# Designing a minibinder against RsfS

The site on the ribosomal silencing factor RsfS from Actinomycetota posed a mixed chemical problem. Aromatic and aliphatic side chains lay beside acidic loops, so a binder had to cover greasy surface while accommodating nearby charges. The starting minibinder met this surface with two helices in a chain of 64 residues.

Target sequence: MTNLDTTAMARAMAHSALEKLATNIRLVDLREVVSYTDYFVICTAANTRQTKAISDHIVEQMKDLGYHKPRRREQDIDGAWLLLDYVDVVLHVFTPEAREFYRLESLWGQVPQEKITDSGVAEPVAATAGETHVQQDADDTSEVSSPAH

Starting binder: MTLIEILEAILEKIEELIEEFEEMFSKLDEDSKEAKRAKRGLKYLASNFEEVYERYEELKKEEQ

The two are predicted to dock like this:
Amino acid sequence: MTNLDTTAMARAMAHSALEKLATNIRLVDLREVVSYTDYFVICTAANTRQTKAISDHIVEQMKDLGYHKPRRREQDIDGAWLLLDYVDVVLHVFTPEAREFYRLESLWGQVPQEKITDSGVAEPVAATAGETHVQQDADDTSEVSSPAH
Amino acid sequence: MTLIEILEAILEKIEELIEEFEEMFSKLDEDSKEAKRAKRGLKYLASNFEEVYERYEELKKEEQ
Repeated sequence: MTNLDTTAMARAMAHSALEKLATNIRLVDLREVVSYTDYFVICTAANTRQTKAISDHIVEQMKDLGYHKPRRREQDIDGAWLLLDYVDVVLHVFTPEAREFYRLESLWGQVPQEKITDSGVAEPVAATAGETHVQQDADDTSEVSSPAH
Repeated sequence: MTLIEILEAILEKIEELIEEFEEMFSKLDEDSKEAKRAKRGLKYLASNFEEVYERYEELKKEEQ
């Protein structure tokens, strides 16, 4: 039985997007700020054919992993923004120009986010760049730490 | 930042973006693709304003 851990669902979706060469993949943790969903997965496709290809691939992969079908699918007039609503996670796939225009992750800039690297590793996105070392309260994997300090 | 302060920042950002998209829409041909995208952005922003505001009001009541 697949556990309905929504973080795991969002990461599976992000990995599926990466398999279809999506870039700039973000997980946005909305659990504290809205009640209608737990996460957005936001990613970039090179063009409107790829937005569809990524979306279709994700539907197939999530089904193979045992998740339900999306509750709804939407797109803008050109297919430059596709949305898959899985209730607990909402996928947004944009072309680069549409992503810049709609500014979704900027809107949510104060909300905790992770990026998914090209190798599939989730890394936190700092709200302020830099030199402040935040104690890692939420993740106890102490293997972490860059030893460079 | 507290959660209340985060919600206030999100609401303020939504209001700023609504003003930007409304100004953009007012200068565009209403049948253009850009006008339709601005209108979709406005609908998205309004919907999320309502959702975040509802959460904000819940927390403000708990402070009482």

Nothing here was measured; all structures and outcomes were computed. Each variant was built on and compared with the best design so far, called the working design. Edited positions always belong to the binder, and the partners they touch to the target.

1. Arg40Gln + Leu45Pro replaced an arginine that paired with the target's Glu74 and lay against Asp76 and Trp81, and a leucine that grazed Leu107. The pair was predicted to be harmless but offered no advantage, and was not kept. Gln40 retained Asp76 and Trp81 and reached Tyr102, while the binder's Lys43 took over the Glu74 salt bridge, perhaps compensating for the missing charge.

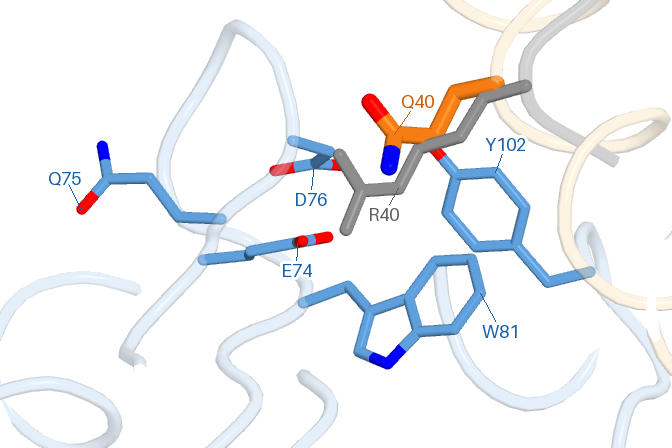
Arg40Gln is shown with the old side chain gray, the new one orange, and target residues including Glu74, Asp76 and Trp81 blue. The close-ups each come from a single predicted structure, whose polar contacts are dashed; a bond that most other predictions lack is treated as absent in the text.

2. Lys13Leu + Ile14Trp changed a lysine that brushed Ser106 and Leu107 and an isoleucine resting on Leu107. A large predicted loss followed. Both new residues touched Leu107, and Trp14 reached Trp108, but the binder's Ile10 lost Val33 and its Asn48 lost Trp108. The bulky indole may have displaced neighboring contacts.

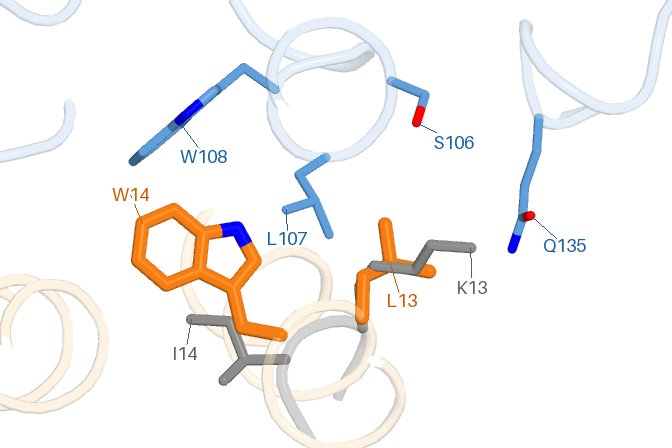
Lys13Leu + Ile14Trp appears beside the target's Ser106, Leu107 and Trp108.

3. Ile6Leu + Leu45Ile swapped isomers at positions touching Gln110 and, faintly, Leu107. This was predicted to be harmful. Leu6 added Val33, Ile45 stayed marginal, and the binder's Ile10 traded Trp108 for Val111. These small shifts did not clearly explain the loss.

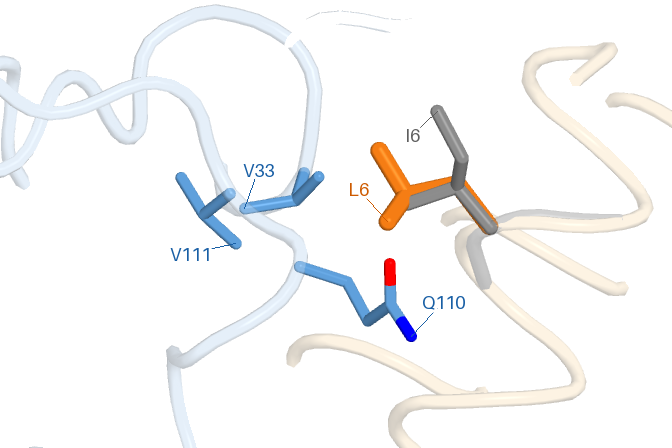
Ile6Leu is drawn with the target's Val33, Gln110 and Val111.

4. Ile10Arg + Met24Phe altered an isoleucine nestled against Val33 and Trp108 and a methionine lying on Phe101. The predicted loss was large. No reliable bound arrangement emerged, so new contacts could not be read, although a charge in that hydrophobic patch was a plausible cause.

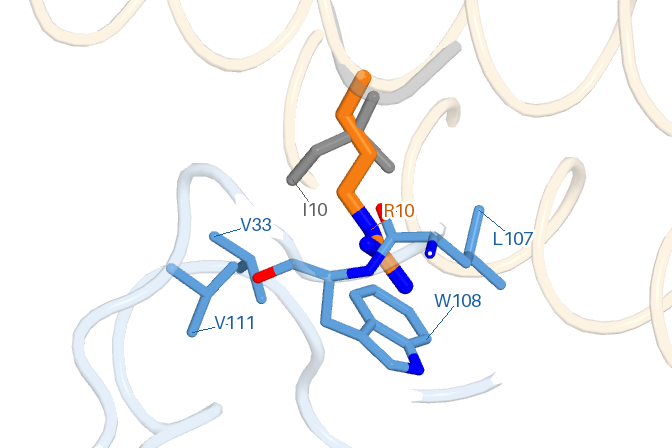
Ile10Arg is overlaid on the working design's pose, near the target's Val33, Leu107 and Trp108.

5. In Leu3Lys + Glu51Thr, the old leucine had touched Glu32, and the glutamate Val34 and Tyr36. The result was a predicted loss. Lys3 formed a salt bridge with Glu32, but the binder's Arg55 lost its hydrogen bond to that residue's backbone, and Thr51 held only Tyr36. The new charge pair apparently could not repay what was given up.

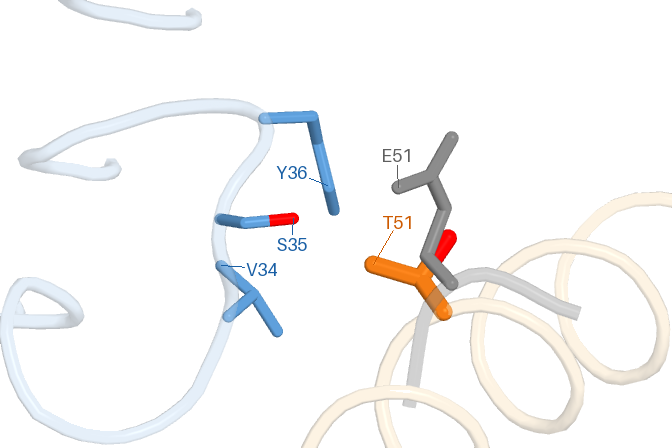
Glu51Thr is shown beside the target's Val34, Ser35 and Tyr36.

6. Ile10Leu + Glu51Leu revisited the isoleucine on Val33 and Trp108 and the glutamate on Val34 and Tyr36. The edits were predicted to be harmful. Leu10 exchanged Val33 for Val111, and although Leu51 kept its partners, the binder's Asn48 lost its hydrogen bond to Tyr36. Either altered shape or lost polarity could have mattered.

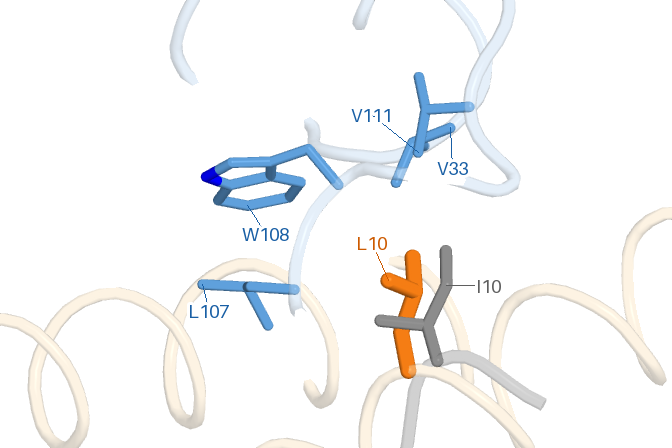
Ile10Leu appears among the target's Val33, Trp108 and Val111.

7. Phe21Glu + Val52Ile replaced a ring set against Phe101 and Tyr102 and a valine touching Trp108. It brought a large predicted loss, and the binder could not be placed with confidence. Putting a carboxylate against aromatic surface seemed the likelier culprit, though neither edit was tested alone.

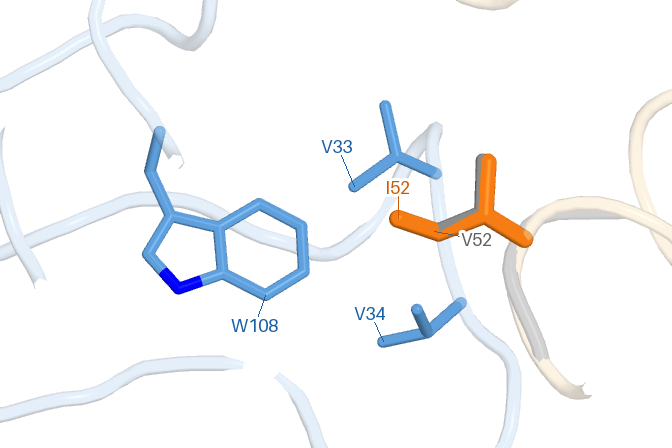
Val52Ile is overlaid on the working design's pose, with the target's Val33, Val34 and Trp108.

8. Leu17Phe + Arg37Tyr changed a leucine on Arg103 and Leu107 and an arginine that paired with Asp76 and Asp78 while touching Phe101 and Tyr102. A large predicted gain made this the working design. Phe17 kept the leucine's partners. Tyr37 hydrogen-bonded to Asp78, touched Ala80 and Phe101, and made a backbone hydrogen bond with Tyr102. The rings may have filled the interface more fully, but their contributions could not be separated.

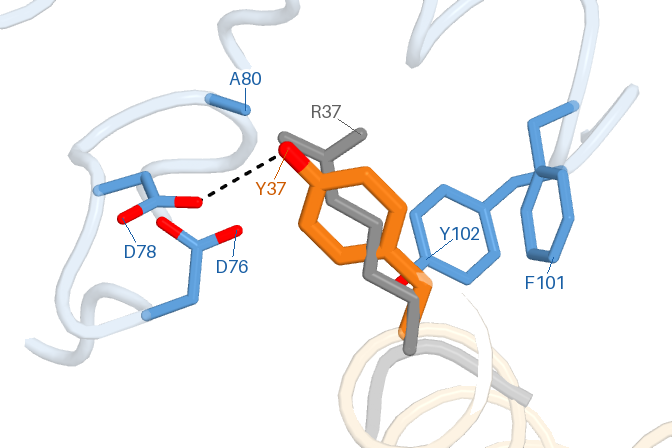
Arg37Tyr is drawn with the target's Asp76, Asp78, Ala80, Phe101 and Tyr102.

9. Ile10Trp + Glu20Asp enlarged the residue on Val33 and Trp108 and shortened the acid paired with Arg103. This was predicted to be very harmful, and no dependable complex emerged. Crowding at position 10, a salt bridge pulled out of reach, or both might have been responsible.

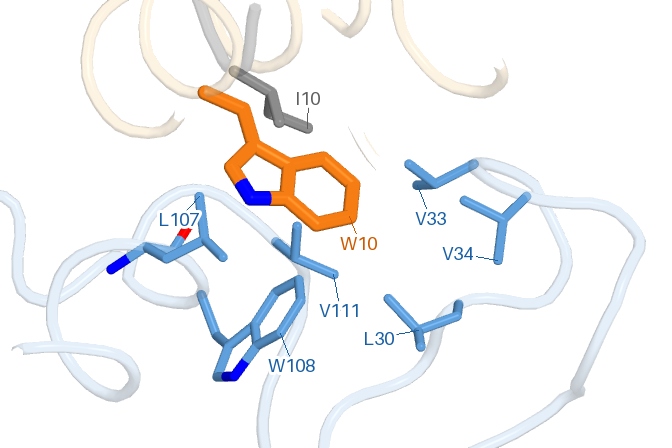
Ile10Trp is shown among the target's Leu30, Val33, Leu107 and Trp108.

10. Ile6Arg + Glu51Ile replaced the isoleucine on Gln110 and the glutamate on Val34 and Tyr36. A predicted loss resulted. Those contacts all survived, and Arg6 added a salt bridge to Glu32, so the contacts left the outcome unexplained.

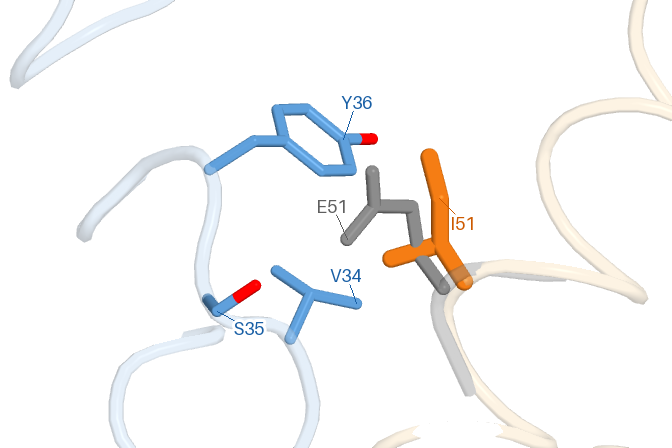
Glu51Ile appears next to the target's Val34, Ser35 and Tyr36.

11. Met24Gly + Glu51Val removed the side chain on Phe101 and again changed the glutamate beside Val34 and Tyr36. The combination was predicted to be harmful. Val51 kept its partners, whereas Gly24 made no lasting contact and may have loosened its helix. Every variant replacing Glu51 had now fared worse, which cast suspicion on that edit too.

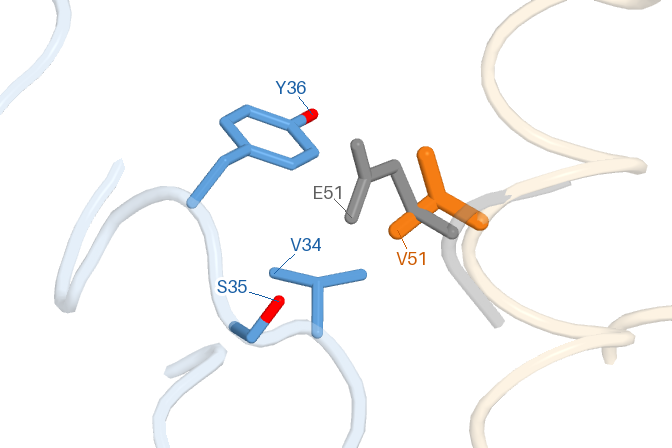
Glu51Val is drawn beside the target's Val34, Ser35 and Tyr36.

12. Tyr37Lys + Gly41Met exchanged the tyrosine contacting Asp78, Ala80, Phe101 and Tyr102, and a glycine that scarcely reached Tyr102. The outcome was a predicted gain, and both edits joined Phe17 in the working design. Lys37 formed salt bridges with Asp76 and Asp78 and lay along Ile77, Phe101 and Tyr102, while Met41 met Trp81, Tyr102 and Leu104. Restored charge pairing and a newly filled hydrophobic gap were both plausible reasons.

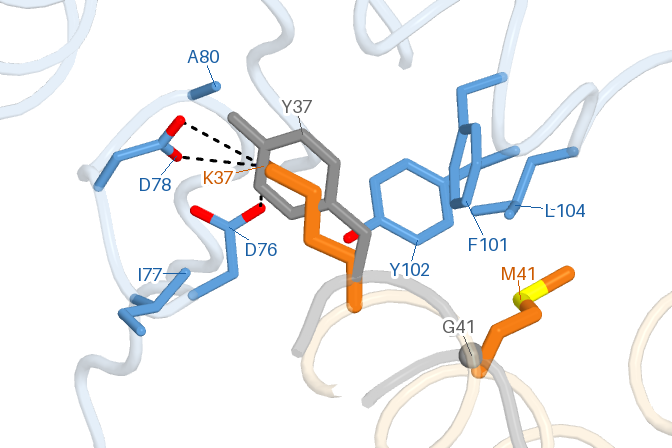
Tyr37Lys + Gly41Met is shown with the target's Asp76, Ile77, Asp78, Tyr102 and Leu104.

13. Lys13Gln + Asn48Gln altered a lysine now resting on Leu107 and an asparagine that hydrogen-bonded to Tyr36 and touched Trp108. The prediction was essentially unchanged, and the working design stood. The glutamines preserved those contacts, which perhaps sufficed even though polar links elsewhere lapsed, including that from the binder's Tyr44 to Trp108.

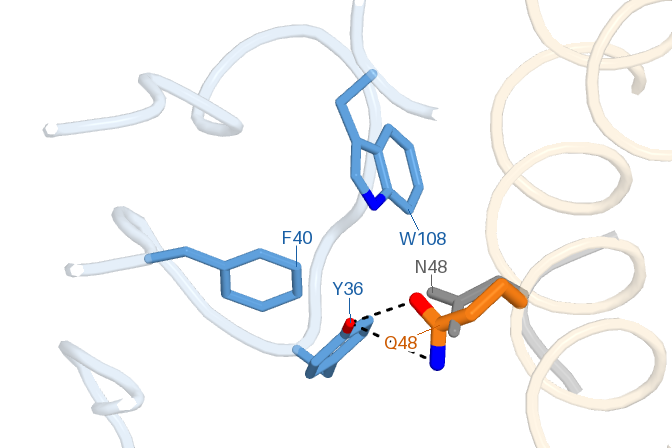
Asn48Gln appears with the target's Tyr36, Phe40 and Trp108.

14. Phe21Ile + Lys37Arg changed the ring on Phe101 and the lysine spanning the target's acidic loop, Phe101 and Tyr102. The predicted loss was large. Ile21 still touched Phe101, and Arg37 kept the salt bridges but not Ile77, while the binder's Phe17 left Leu107 and gained Tyr102. Losing the ring may have rearranged the packing, though arginine might also have fitted poorly beside the binder's Met41.

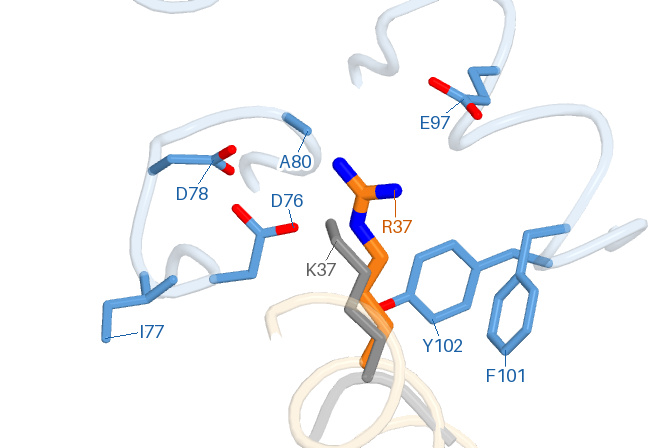
Lys37Arg is drawn among the target's Asp76, Ile77, Asp78, Phe101 and Tyr102.

15. Ile6Leu + Ile10Val edited one isoleucine on Gln110 and another on Val33 and Trp108. Predicted to be harmless but no better, the pair was not carried forward. Both residues kept their partners. Valine shares isoleucine's beta branch, which may explain why it held Val33 where leucine at position 10 had not.

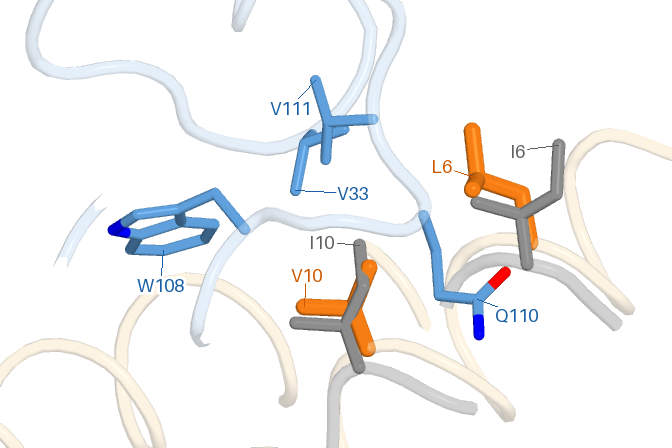
Ile6Leu + Ile10Val is shown near the target's Val33, Trp108, Gln110 and Val111.

16. Ile6Leu + Tyr44Phe changed the isoleucine on Gln110 and a tyrosine that lay against Trp81 and Leu104 and hydrogen-bonded to Trp108. The predicted effect was neutral, leaving the working design in place. Leu6 added Val33, and Phe44 lost the hydrogen bond but gained the target's Phe40 and His92. Extra packing may have offset the missing hydroxyl.

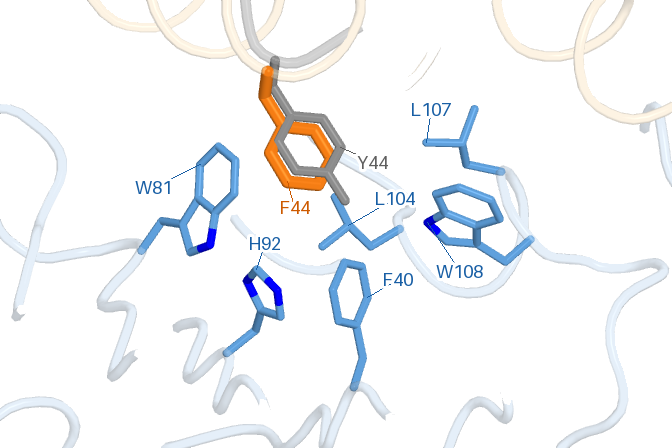
Tyr44Phe appears among the target's Phe40, Trp81, His92, Leu104 and Trp108.

17. Met1Ser + Ala9Tyr replaced a methionine that skimmed Gln110 and an alanine that sat against it. This variant was predicted to be harmful. Ser1 had no stable partner and Tyr9 still touched Gln110, so the contacts offered little explanation.

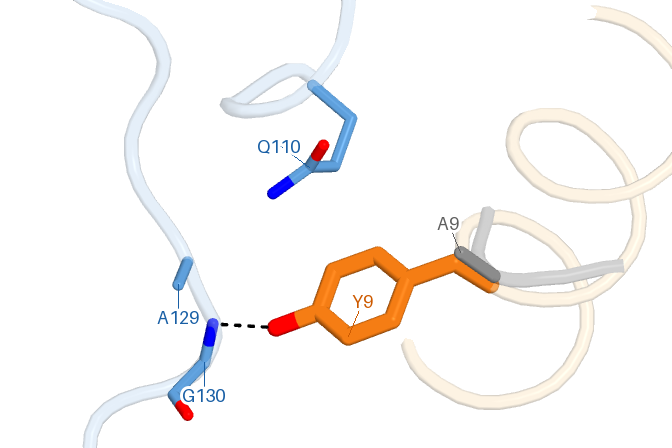
Ala9Tyr is drawn with the target's Gln110, Ala129 and Gly130.

The best design overall was variant 12, which differed from the start by Leu17Phe + Arg37Lys + Gly41Met. It represented a large predicted gain over the starting binder, with a confidently modelled interface.

Final binder: MTLIEILEAILEKIEEFIEEFEEMFSKLDEDSKEAKKAKRMLKYLASNFEEVYERYEELKKEEQ

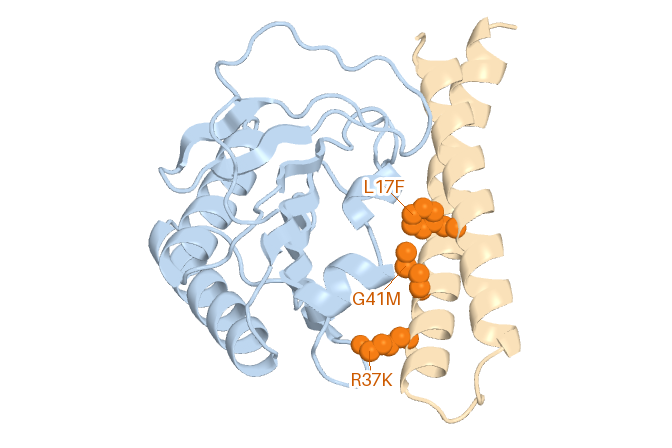
The final complex shows the target in pale blue and the binder in pale orange, with side chains that differ from the start as orange spheres.

The predictions favored a hydrophobic center bordered by matched charges. On the binder's first helix, that meant aromatic rings at 17, against Arg103 and Leu107, and at 21, against Phe101, with a compact beta-branched residue at 10, against Val33 and Trp108. On the second, it meant lysine at 37 for Asp76 and Asp78 together with methionine at 41 for Trp81, Tyr102 and Leu104. Tyrosine or phenylalanine served at 44, either amide served at 48 beside Tyr36, and glutamate was preferred at 51.

The predictions disfavored variants with arginine, tryptophan or leucine at binder position 10, tryptophan at 14, no ring at 21, or a replacement for Glu20, Met24 or Glu51. Variants that added salt bridges to the target's Glu32 also fared worse. Because the edits always came in pairs, each single-position preference remained an inference.